Nanobody design against a DUF3368 domain-containing protein

A helical phenylalanine, next to a glutamate and close to a loop lysine, marked the binding site on this DUF3368 domain-containing protein from Alicyclobacillaceae. All structures and outcomes described here were computed, and none came from an experiment.

Target sequence: MTRIVCNASPIIALSSVGLFQVLGKLFDEVTVPKAVLDEIMYDSAAVGATQLKMALDQGEVHHFQVQDQSLVEKLAGRLHRGELEVIIGAVEQGISTVILDDRQARMLAKTFKLDCTGTLGVLLTAKAKHLIPEVKMYLDGLSDQGFRLNERLYREVLEFAKEL

Starting nanobody: QVQLQESGGGLVQAGGSLRLSCAASGSISSFYLMGWYRQAPGKLRELVAAIYSDGSTKYADSVKGRFTISRDNAKNTVYLQMNSLKAEDTAVYYCNAARLPKFDFQSYWGQGTQVTVSS

Numbering runs sequentially along each chain, without an antibody scheme. That phenylalanine, target F160, was surrounded by Y32 and L33 from the nanobody's CDR1 and A98, L100 and F105 from CDR3. CDR2 met target E159 and K162, while CDR3 also reached the strand from D115 to T117. Every replacement below was in the nanobody, and each design was built from and compared with the current lead, initially the starting sequence.

1. Y32W in CDR1 with D104G in CDR3 greatly reduced predicted binding. Y32 had rested against target F160, while D104 had formed a salt bridge with target R106 and touched C116. No reliable pose emerged. The bulkier ring, the missing charge or both could have been responsible.

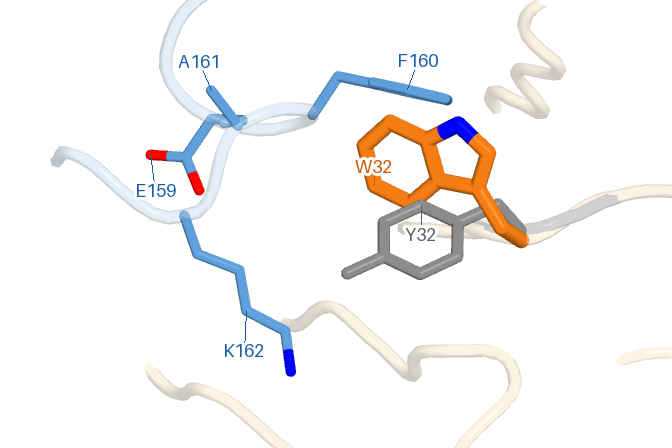
Y32W overlaid on the lead's pose near target E159, F160, A161 and K162, with the old side chain gray, the new one orange and target residues blue. Throughout, dashed lines are the polar contacts of just the one model drawn; a bond that most other predictions lack is treated as absent in the text.

2. N96D, at the base of CDR3, was predicted to be strongly deleterious. N96 had only grazed target E156, yet the variant could not be placed with confidence. Aspartate is nearly the same shape as asparagine, so repulsion between its negative charge and E156 was a plausible cause.

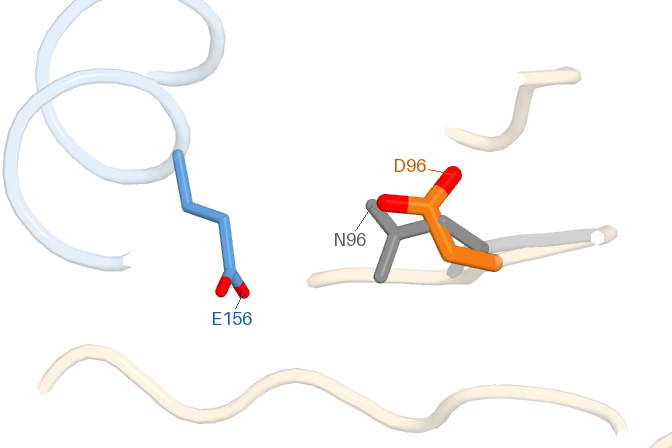
N96D overlaid on the lead's pose beside target E156.

3. Combining D54Y in CDR2 with F105L in CDR3 gave a much poorer predicted binder, with no dependable pose. D54 had paired with target K162, and F105 had lain against target L124, L153, E156, V157 and F160. Tyrosine cannot form that salt bridge, and leucine offers less surface to the largely nonpolar patch, but the effects were not separated.

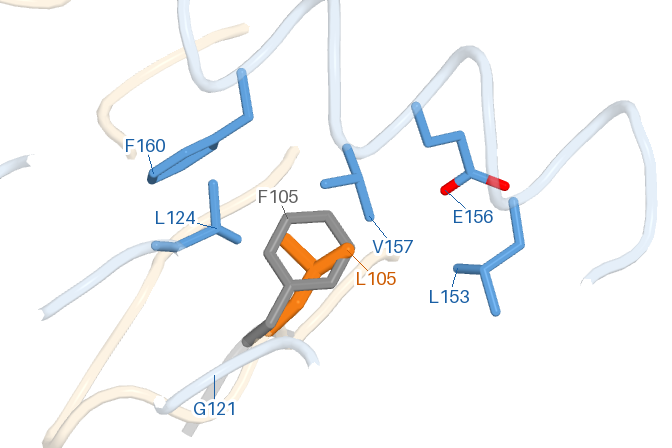
F105L overlaid on the lead's pose among target G121, L124, L153, E156, V157 and F160.

4. With Y32K and M34V, both in CDR1, predicted binding was improved, and this design became the current lead. K32 leaned on target F160 as the tyrosine had, something lysine's long hydrocarbon stem allows. Neither M34 nor V34 made steady contact with the target. These contacts did not explain the gain or show which replacement supplied it.

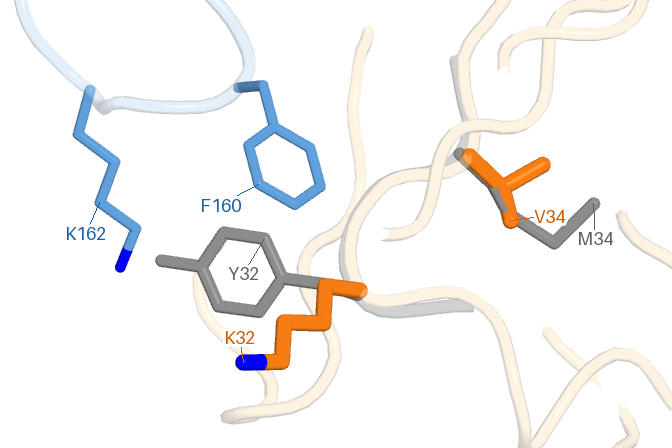
Y32K and M34V with target F160 and K162.

5. Y52K in CDR2 came out far behind in the prediction. Y52 had hydrogen-bonded to the backbone of target E159 and lain against K162, whereas the variant had no trustworthy pose. A flexible lysine probably could not reproduce the fit of the ring and its hydroxyl, and it may also have been repelled by K162.

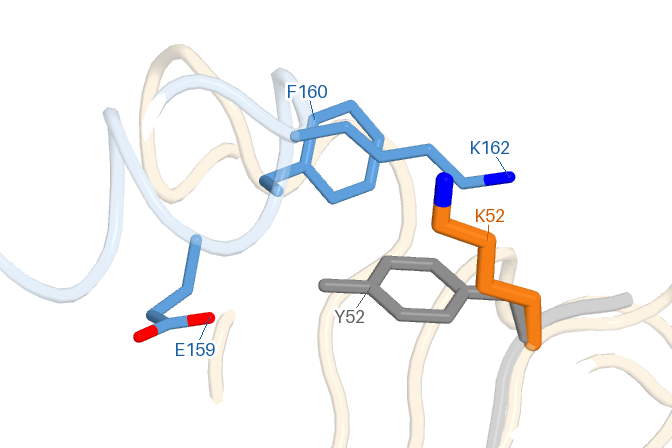
Y52K overlaid on the lead's pose near target E159, F160 and K162.

6. S56D in CDR2 left predicted binding essentially unchanged and was not carried forward. The serine's hydrogen bond to target K162 became a salt bridge. Nanobody D54 already paired with that lysine, so a second acid may have added too little to repay the cost of shedding its water.

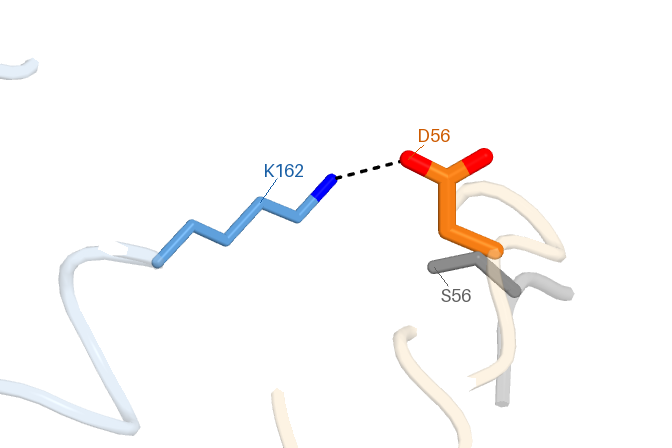
S56D beside target K162.

7. The CDR3 pair R99K and S107A was predicted to impair binding. Arginine and lysine at 99 both merely brushed target F160. S107 had hydrogen-bonded to target E156, which alanine, lacking a hydroxyl, hardly reached. The lost bond was the likelier cause, although neither replacement was tried alone.

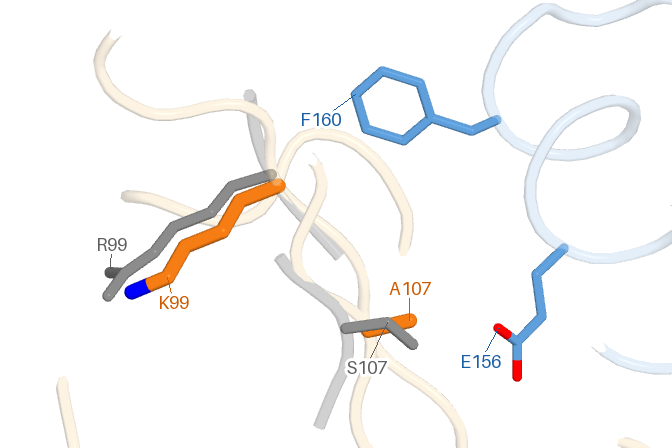
S107A and R99K with target E156 and F160.

8. F103G in CDR3 produced a better predicted binder, which took over as the current lead. F103 had nestled against target F27, T117 and T125. Glycine gave up that packing but kept the backbone hydrogen bond to T117. The contacts alone did not account for the gain, though glycine's flexibility may have let the loop settle against the strand with less strain.

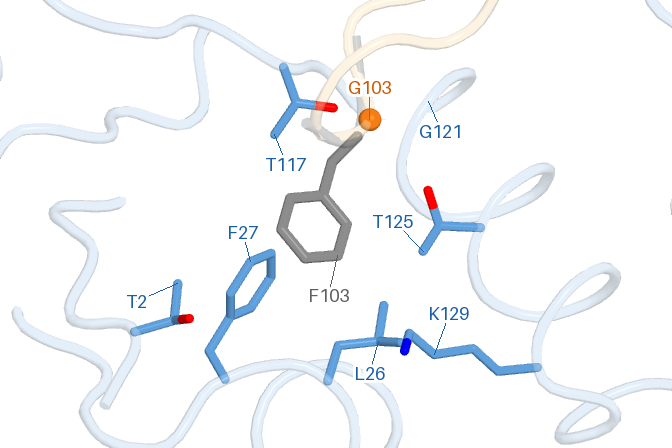
F103G with target T2, L26, F27, T117, G121, T125 and K129.

9. Predicted binding fell sharply with K58N in CDR2. K58 had packed against target E159, formed a salt bridge with it and hydrogen-bonded to the backbone of L164. The shorter, neutral asparagine managed only a hydrogen bond to E159, suggesting that this position needed lysine's reach, its charge or both.

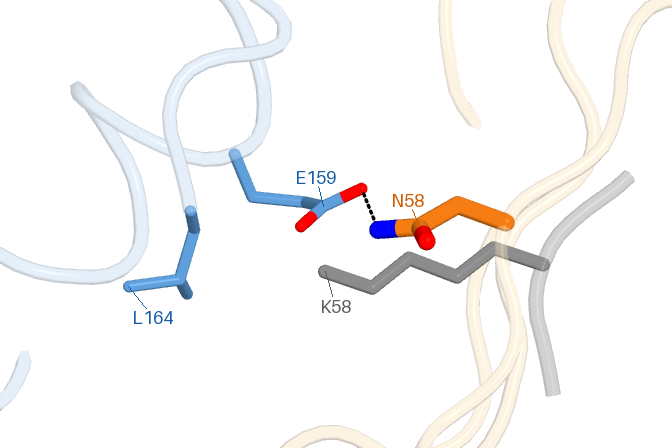
K58N with target E159 and L164.

10. L33I in CDR1 with P101A in CDR3 came out ahead in the prediction and became the current lead. I33 sat against target E159 and F160 as leucine had, and neither residue at 101 steadily touched the target. Elsewhere, nanobody L100 picked up packing with target T125, and D104 with T117. Lost were the packing of nanobody K102 on D115 and F105 on L153, and a salt bridge from D104 to K110. Removing proline may have let CDR3 resettle, but neither replacement could be credited alone.

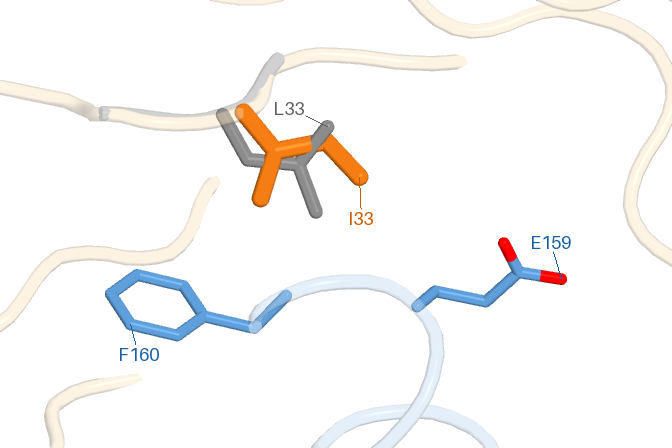
L33I against target E159 and F160.

11. Y52A in CDR2 with G103L in CDR3 was predicted to impair binding severely. A52 lost the hydrogen bond to the backbone of target E159 and scarcely touched K162. L103 kept the backbone bond to target T117 and restored packing with F27, T117 and T125. Nanobody K102 regained packing on target D115, while K32 lost a hydrogen bond it made in the lead to the backbone of F160. Losing the tyrosine probably hurt, and design 8 suggested that refilling position 103 offered no compensation.

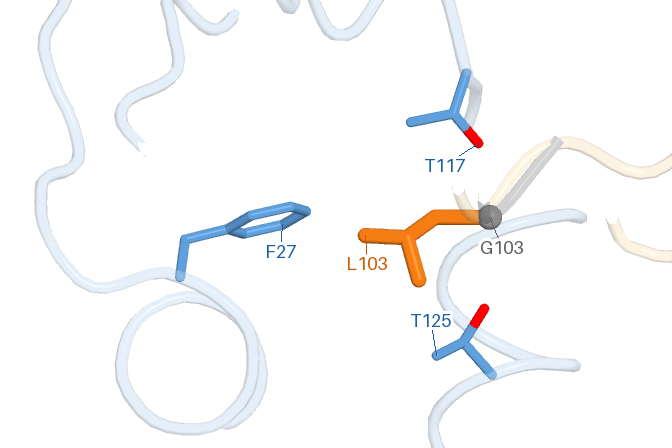
G103L with target F27, T117 and T125.

12. A far poorer predicted binder resulted from Y52F in CDR2 with L100G in CDR3, and its pose was uncertain. Phenylalanine lacks the hydroxyl with which Y52 could bond to the backbone of target E159. Glycine removed the side chain that had covered target L124, T125 and F160. Either loss might have sufficed, so the value of the hydroxyl itself remained open.

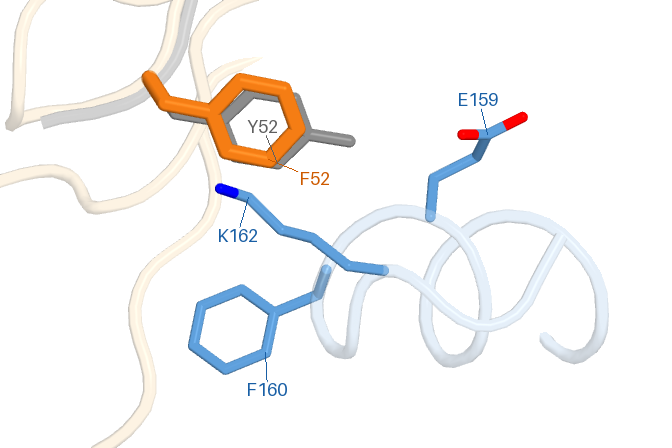
Y52F overlaid on the lead's pose near target E159, F160 and K162.

13. A98W in CDR3 greatly reduced predicted binding. The methyl group of A98 had sat directly against target F160, and the variant found no convincing pose. Tryptophan was probably too large for this snug spot, however well an aromatic ring might otherwise suit a phenylalanine.

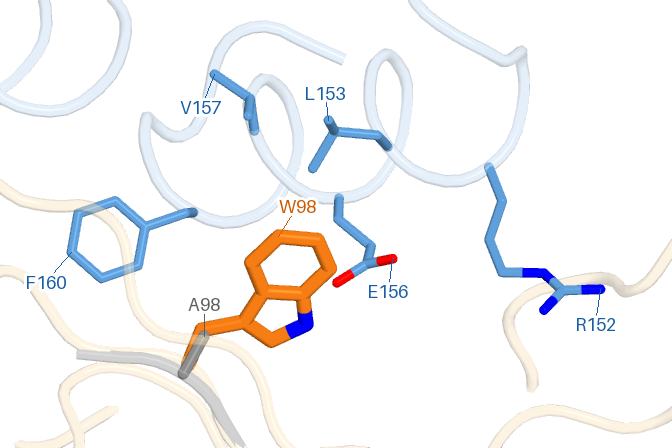
A98W overlaid on the lead's pose near target R152, L153, E156, V157 and F160.

14. N96Y and F105K, both in CDR3, were together predicted to be highly deleterious, leaving no reliable pose. Tyrosine added bulk where N96 had just skimmed target E156. Lysine introduced a charge where F105 had contacted target L124, E156, V157 and F160. Burying that charge would probably be costly even near E156, though crowding at 96 could also have contributed.

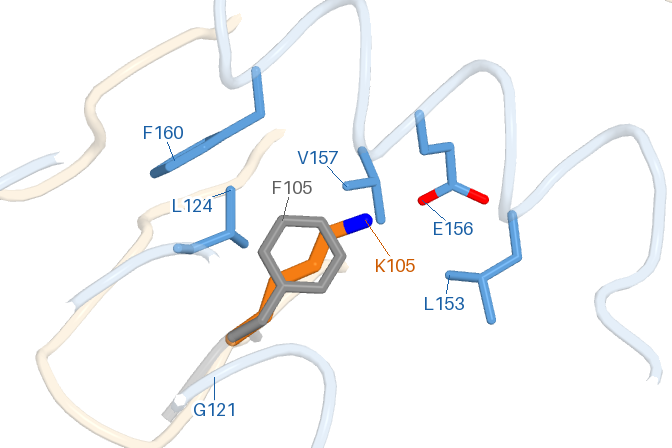
F105K overlaid on the lead's pose among target G121, L124, L153, E156, V157 and F160.

15. The CDR3 replacements K102E and F105N fell far behind in the prediction, again without a credible pose. K102 had formed a salt bridge with target D115, which glutamate would tend to repel. Asparagine offered a small polar group to the nonpolar patch beneath F105. Both changes looked chemically unfavorable, and their shares could not be told apart.

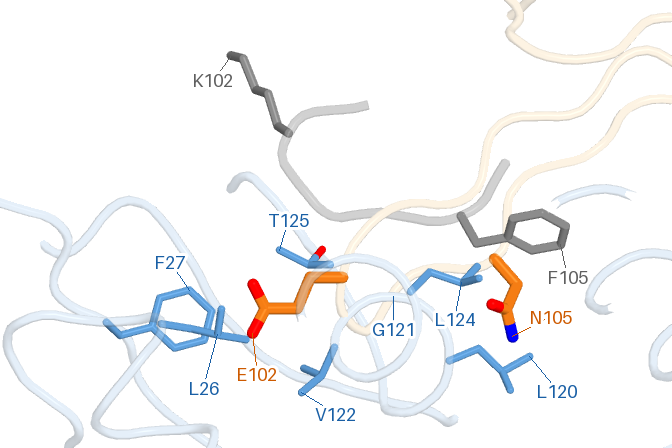
F105N and K102E overlaid on the lead's pose, with target L26, F27, L120, G121, V122, L124 and T125.

16. With K32S in CDR1 and Y52L in CDR2, predicted binding was much reduced, and no pose could be trusted. K32 had both lain on target F160 and hydrogen-bonded to its backbone, a span serine was probably too short to cover. Leucine could not supply the side-chain hydrogen bond from position 52 to the backbone of target E159. Either could explain the drop.

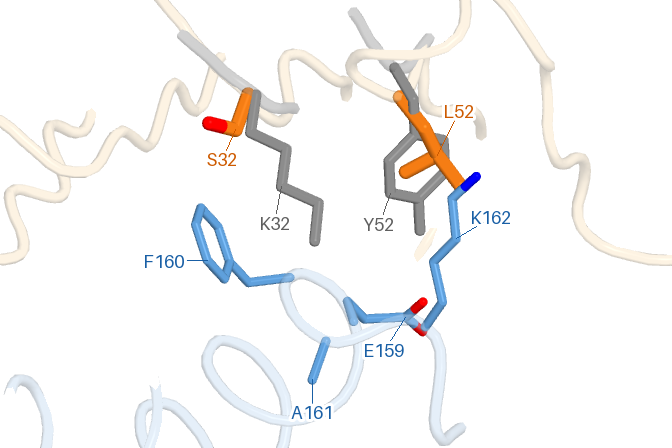
Y52L and K32S overlaid on the lead's pose near target E159, F160, A161 and K162.

The best design overall was design 10, carrying Y32K, L33I, M34V, P101A and F103G. It was a far better predicted binder than the starting nanobody, and its interface was modelled with confidence.

Final nanobody: QVQLQESGGGLVQAGGSLRLSCAASGSISSFKIVGWYRQAPGKLRELVAAIYSDGSTKYADSVKGRFTISRDNAKNTVYLQMNSLKAEDTAVYYCNAARLAKGDFQSYWGQGTQVTVSS

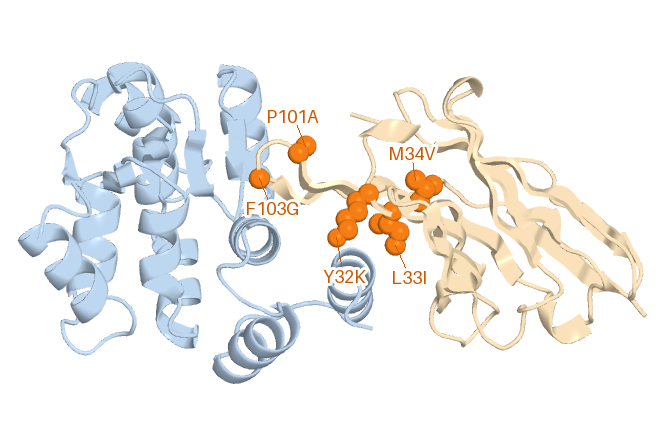
The whole final complex, with the target pale blue, the nanobody pale orange and side chains that differ from the start as orange spheres.

The predictions favored a close nonpolar fit around target F160 and the neighboring L124 and V157, supplied by the nanobody's small A98, aliphatic I33 and L100, aromatic F105 and the stem of K32. Around this core they favored matched polar partners: nanobody Y52 and K58 for target E159, D54 for K162, S107 for E156, K102 for D115 and D104 for R106. At position 103, glycine and its backbone bond to target T117 were preferred to a large side chain.

The clearest things to avoid, each predicted to be damaging on its own, were an acid at nanobody position 96, tryptophan at 98, lysine at 52 and a short, neutral asparagine at 58. The predictions also favored keeping F105, although it was only ever changed alongside another residue. Extra contacts were no guarantee of progress: an added salt bridge at 56 was predicted to be neutral, while giving up the ring at 103 was predicted to be beneficial.